Single edits to a minibinder against a Vibrio DNAase

A loop tryptophan was the most distinctive residue of the site on the target, a DNAase from Vibrio. The site also included hydrophobic helical surface, a short stretch of strand and several lysines and arginines. The binder was a 66-residue minibinder that faced it mainly with its β-strands.

Target sequence: MIEIKTSDKSSCEALKKAFWACPDDHQIMIGEIAAGRVSIYRVFDTSHDVLIAGEVVGDAYFIWGAAGRGLVPALIEFKKYVRGAGLEKMTGITYFPAVARLCKKIGEIEKGTVSHITVGVD

Starting binder sequence: MDYTIKEEKFPEGGIKAYEVRDKDGEPLFVIAAKGDDYIVYDKRTKGLVTREFLEEVLSKVGLKLQ

Predicted structure:
């Protein structure tokens, strides 16, 4: 199930720990929500309950941050939603190589200073 | 069950990541921690990580179930 949480202050605050490696980005995200560029979704079922913040960039939904339980099953559900919106992929970055490795089964990983994750919506 | 915990440190901000793998080397979940607070990133589609298992792992790294 997917709920829109873009205007929910408690959801925005709950996402703060997703930005521990880049805390200034959470402050920037608050401004981008107010500007209408960043959205927040709650993606939840019995196996997961995750908040996802992101924005449409070209043909992709770029995930700014995610926090909660069951990241991989939440991304599998959310990619169907992104496909339904007419986008080609979800993208994101992580400062934690271990998180990138966790996502390896559902997406492509490009290593660098940070890990880039791309999940095709098909 | 048999599992391993591998720590990755990030000197800035006191942030750590704990990668938990099963006996076959498959990643099960990751704990990102700062102080007494943490996030769990996991693969709970099948063979669920139980509350008891999570609590056991958290205890080994000096954290408490929230």
């Amino acid at each position: 199930m997917i709920e829109i949480k873009t205007s929910d202050k408690s959801s925005c605050e709950a996402l703060k720990k997703a930005f521990w490696a880049c805390p200034d980005d959470h402050q920037i995200m608050i401004g981008e929500i107010a500007a209408g560029r960043v959205s927040i979704y709650r993606v939840f079922d019995t196996s997961h309950d995750v908040l996802i913040a992101g924005e449409v960039v070209g043909d992709a939904y770029f995930i700014w941050g995610a926090a909660g339980r069951g990241l991989v099953p939440a991304l599998i559900e959310f990619k169907k939603y992104v496909r339904g919106a007419g986008l080609e992929k979800m993208t994101g970055i992580t400062y934690f190589p271990a998180v990138a490795r966790l996502c390896k089964k559902i997406g492509e990983i490009e290593k660098g200073t940070v890990s880039h994750i791309t999940v095709g919506v098909d | 069950m048999d599992y391993t915990i591998k720590e990755e440190k990030f000197p800035e901000g006191g942030i750590k990541a704990y990668e938990v793998r099963d006996k076959d080397g498959e990643p099960l979940f990751v704990i990102a921690a700062k102080g007494d607070d943490y996030i769990v990133y996991d693969k709970r589609t099948k063979g669920l990580v139980t509350r008891e298992f999570l609590e056991e792992v958290l205890s080994k790294v000096g954290l408490k179930l929230q």

All structures were computed, and every outcome was estimated from the modelled interface rather than measured. Each candidate carried one edit and was compared with the template, the best design up to that point.

1. K43D reversed a charge on the binder's fourth strand, where the lysine had rested against target V72 and L102, close to the like charge of target K105. The edit was predicted to boost binding greatly, and the candidate became the template. The aspartate still touched V72 and formed a salt bridge with K105, while binder P27 gained a backbone hydrogen bond to K105 and binder I39 reached target A18. Turning repulsion into attraction probably accounted for the gain.

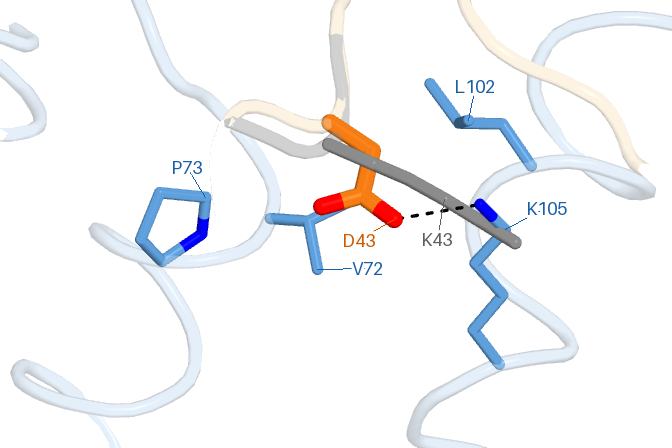
K43D with target V72, P73, L102 and K105, showing the old side chain in gray, the new one in orange and target residues in blue. In every panel, a dashed line is a polar contact in that particular model; the discussion ignores those that don't recur across predictions.

2. F10Q replaced a first-strand phenylalanine that lay against target Y95 and F96. Predicted binding was essentially unchanged, and the template was retained. The glutamine met F96 alone, suggesting that the aromatic contact with Y95 contributed little.

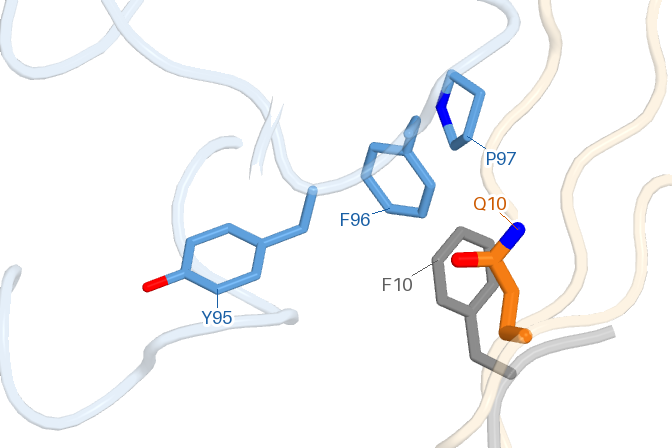
F10Q beside target Y95, F96 and P97.

3. P27L altered a binder loop proline that touched target L102 and K105 and made a backbone hydrogen bond to the latter. This edit was predicted to diminish binding and was dropped. The leucine preserved the hydrogen bond and the L102 contact but leaned against target R101 instead of K105. The contacts alone did not explain the loss.

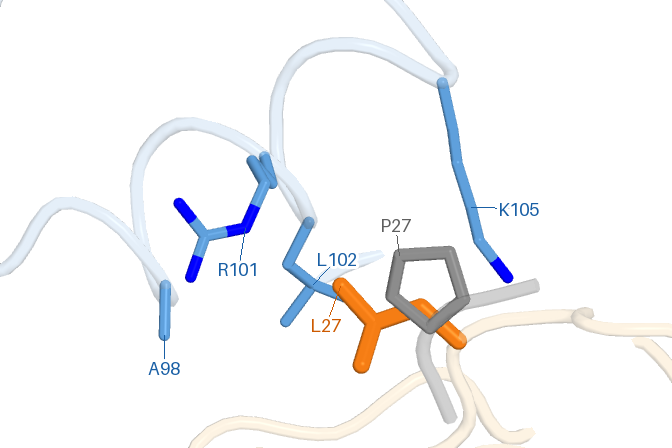
P27L with target A98, R101, L102 and K105.

4. K34M removed the charge from a third-strand residue lying against target W20. The prediction showed no appreciable change in binding, so the lysine stayed. Methionine touched W20 as well, and the ring was probably served equally by either long, flexible chain.

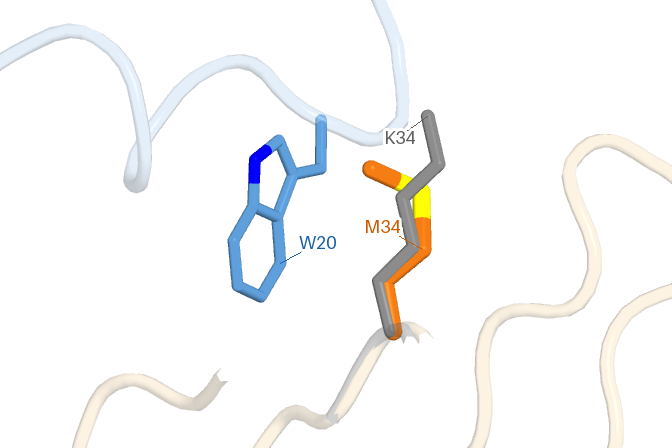
K34M next to target W20.

5. E8W put a bulky aromatic residue on the first strand, where glutamate had touched target A98 and formed a salt bridge with target R101. It was predicted to diminish binding sharply and was not kept. The tryptophan only grazed R101, and binder F10 lost contact with target Y95. The large ring apparently found no snug position to make up for the glutamate's interactions.

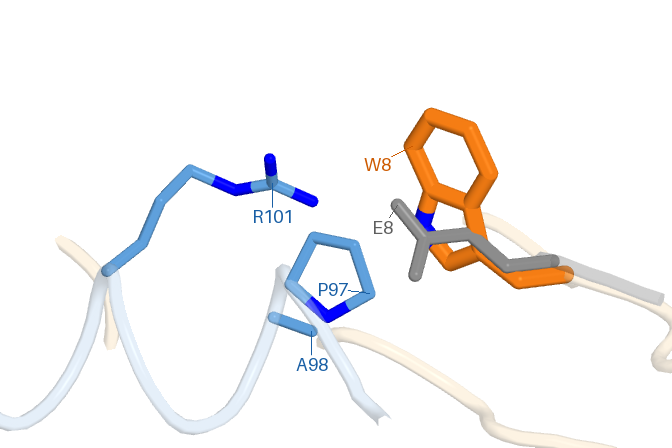
E8W with target P97, A98 and R101.

6. D42R reversed the charge of a fourth-strand aspartate that lay against target R69. Its side chain had hydrogen-bonded to the backbone of target G70 and L71, and its main chain had paired with that of target L71 and V72. The reversal was predicted to diminish binding greatly, leaving the template in place. The arginine could not be placed reliably, so its contacts were unknown. A long cation near R69 plausibly could not stand in for a short hydrogen-bond acceptor.

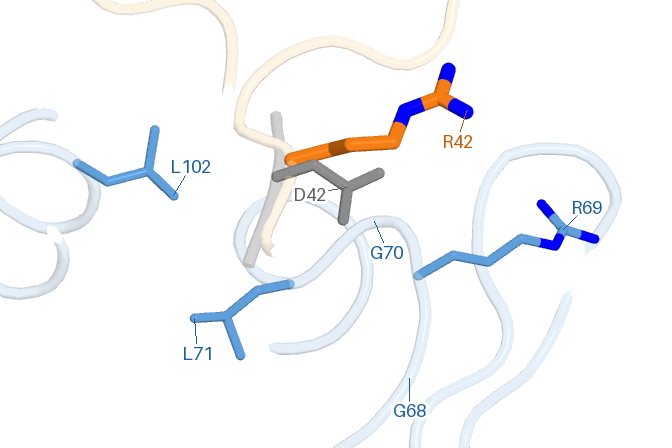
D42R among target G68, R69, G70, L71 and L102.

7. R44N shortened and neutralized a binder loop residue that had contacted target R69 and G70. The edit was predicted to boost binding and joined K43D in the template. The asparagine merely brushed target S47, R69 and P73, but other binder residues now engaged R69: V40 by packing, D42 by a salt bridge and V49 by a backbone hydrogen bond. Binder D42 gave up its side-chain hydrogen bond to target L71. Removing a neighboring positive charge probably let R69 settle against the binder.

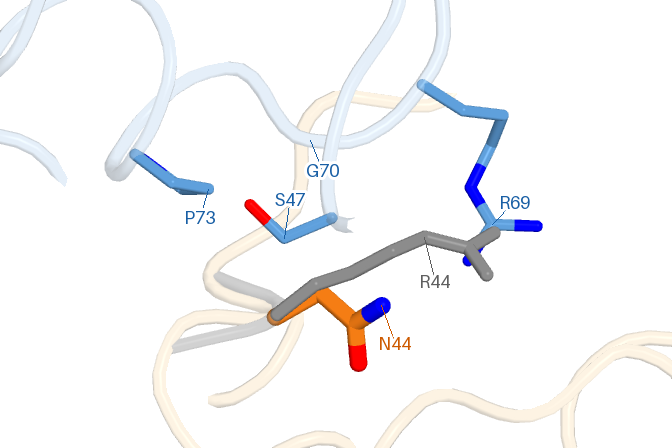
R44N with target S47, R69, G70 and P73.

8. D37W replaced a fourth-strand aspartate that touched target K17 and W20 and formed a salt bridge with K17. Because it was predicted to diminish binding, the edit was set aside. The tryptophan contacted both residues without the charge pair, and binder A17 lost target F96. Added bulk seemed a poor substitute for the salt bridge.

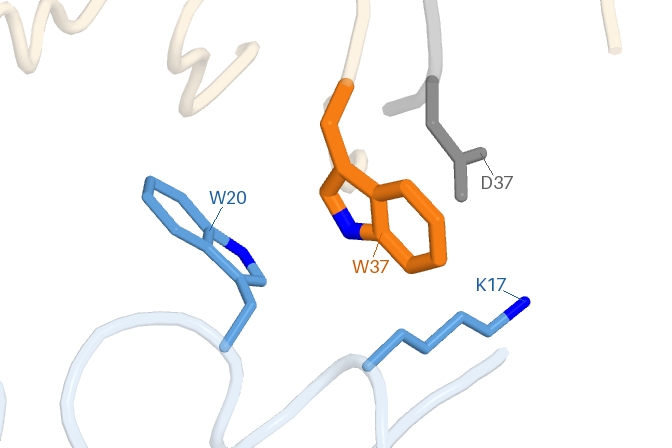
D37W beside target K17 and W20.

9. G13L added a side chain at a binder loop position that had no consistent contact with the target. This was predicted to boost binding, and the template now carried K43D/R44N/G13L. The leucine reached target A21, and binder P27 again lay against target K105. The new hydrophobic contact may have helped outweigh two losses, the salt bridge from binder E8 to target R101 and the contact between binder A17 and target F96.

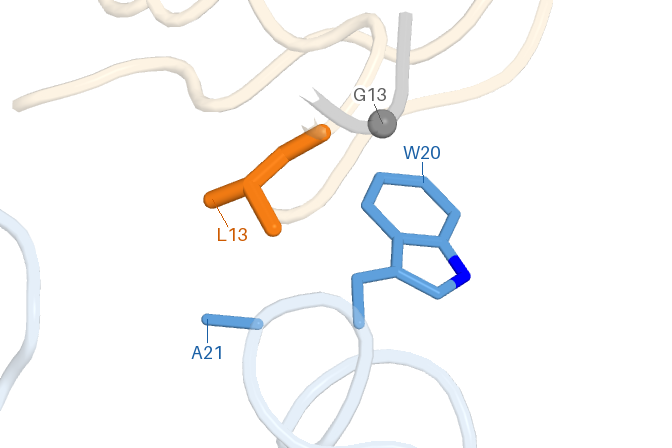
G13L near target W20 and A21.

10. P27I put a β-branched residue in place of the loop proline, which touched target L102 and K105. Binding was predicted to hold steady, and the template was unaltered. Isoleucine contacted target R101 and L102 and kept the backbone hydrogen bond to K105. Leucine had made the same contacts on an earlier template, so these did not explain why the two fared differently.

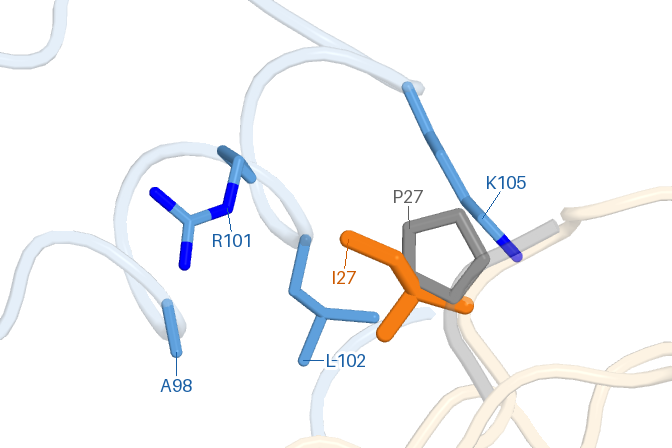
P27I with target A98, R101, L102 and K105.

11. I15M changed a second-strand residue that sat against target W20 and F96. It was predicted neither to boost nor to diminish binding and was not adopted. Methionine reached both rings, which suggested that either hydrophobic shape would serve. Binder D37 lost its packing against target K17, binder Y38 its backbone hydrogen bond to K17, and binder L54 its contact with target R69, all without evident net cost.

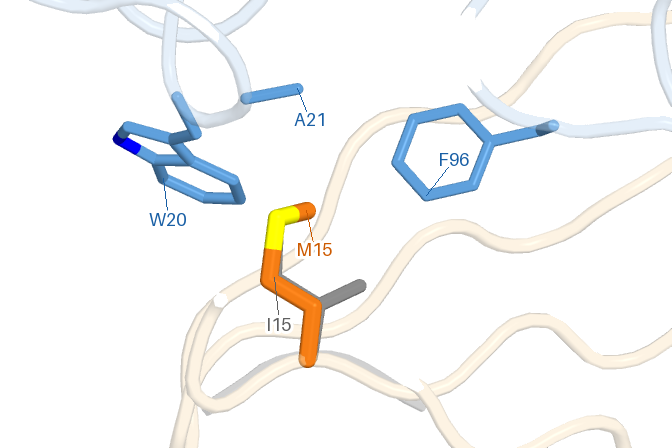
I15M with target W20, A21 and F96.

12. K34M was tried again on the updated template, where the lysine still lay against target W20. Predicted binding once more stayed level, and the edit was not carried forward. Methionine maintained the contact, again implying that the charge mattered little there.

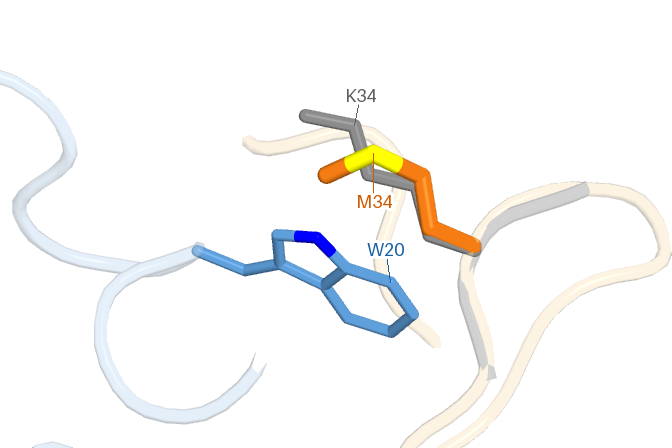
K34M alongside target W20.

13. P27S introduced a small polar residue where the proline met target L102 and K105. The candidate was predicted to bind about as well as the template, which was kept. Serine retained the L102 contact and the backbone hydrogen bond to K105, so the proline ring appeared dispensable.

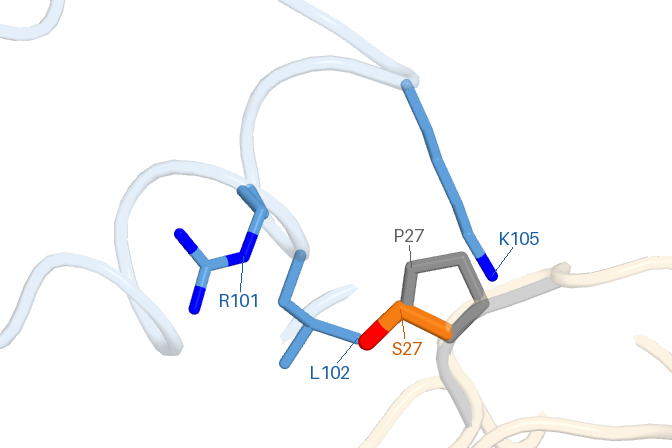
P27S near target R101, L102 and K105.

14. E8L made a hydrophobic residue of the first-strand glutamate, which in this template touched only target P97. The change was predicted to diminish binding and was discarded. Leucine made only glancing contact with target A98 and R101, while binder D43 gained target L102 and binder P27 no longer lay against target K105. Since the template already lacked the salt bridge at this position, the losses with leucine and tryptophan may both have reflected poor packing or weaker long-range attraction to R101.

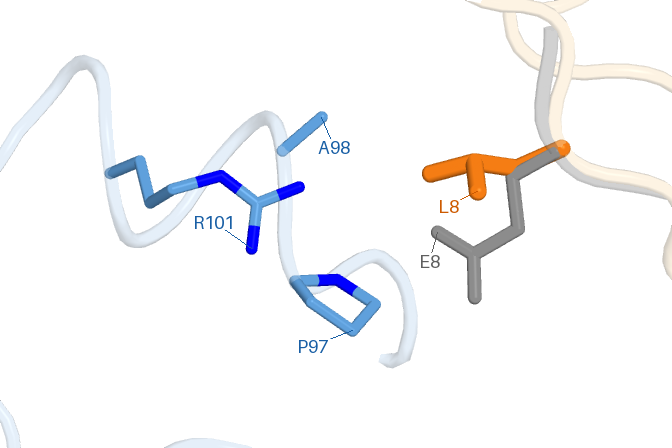
E8L with target P97, A98 and R101.

15. Y41N removed an aromatic ring from the fourth strand, where it had contacted target L71 and V99. Little change in binding was predicted, and the tyrosine remained. Asparagine touched L71 alone, and binder A32 and I39 lost target F96 and A18, respectively. A new hydrogen bond from binder N44 to the backbone of target S47 may have offset these losses.

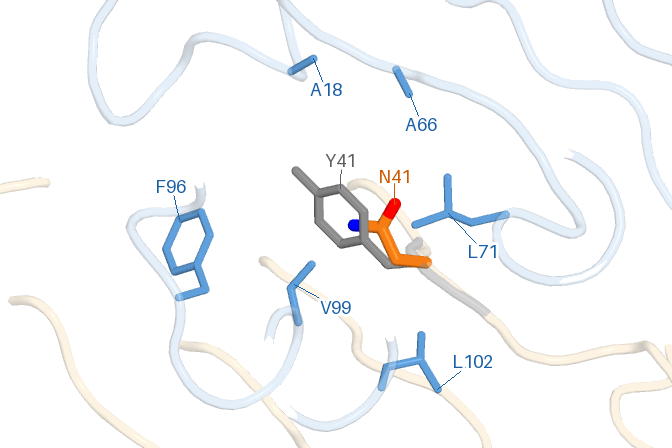
Y41N among target A18, A66, L71, F96, V99 and L102.

16. P27V substituted valine for the loop proline adjoining target L102 and K105. Its predicted effect on binding was negligible, so the template stood. Like serine, valine kept the L102 contact and the backbone hydrogen bond to K105, a bond that apparently required no particular side chain.

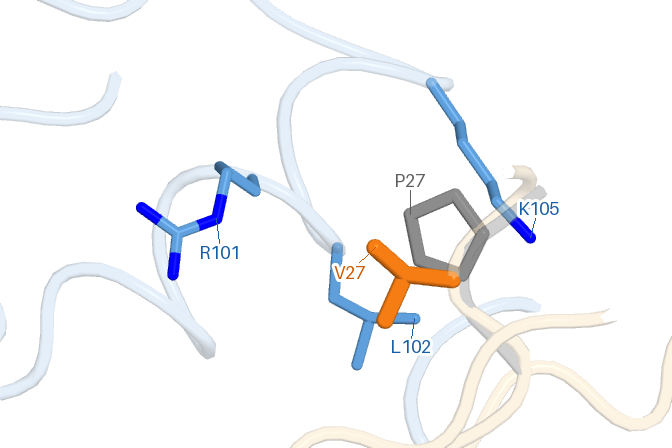
P27V near target R101, L102 and K105.

The best design overall was candidate 9, G13L/K43D/R44N. Together its edits were predicted to boost binding greatly over the starting design, and its interface was modelled with confidence.

Final binder sequence: MDYTIKEEKFPELGIKAYEVRDKDGEPLFVIAAKGDDYIVYDDNTKGLVTREFLEEVLSKVGLKLQ

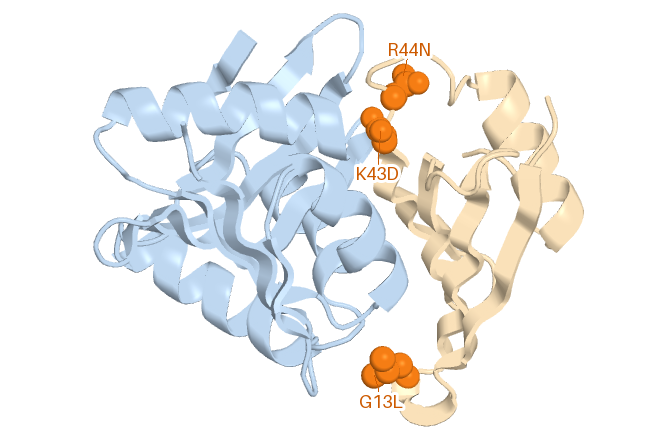
The final complex, with the target in pale blue, the binder in pale orange and the side chains of G13L/K43D/R44N as orange spheres.

The predictions favored a binder that met this target's basic residues with acidic ones, especially along the fourth strand. Binder D37 paired with target K17, binder D43 with target K105, and binder D42 with target R69 while also hydrogen-bonding to the adjacent target backbone. Neutral asparagine was preferred to arginine at binder position 44, and glutamate to either hydrophobic residue tried at position 8.

Hydrophobic side chains suited the region around target W20, where leucine at binder position 13 reached target A21 and isoleucine or methionine at position 15 spanned target W20 and F96. Binder positions 10, 34 and 41 tolerated the replacements tried, and position 27 accepted all those tried except leucine. Above all, the predictions favored avoiding positive charge at binder positions 42 to 44, near target R69 and K105, and keeping bulky hydrophobic residues out of the acidic binder positions 8 and 37.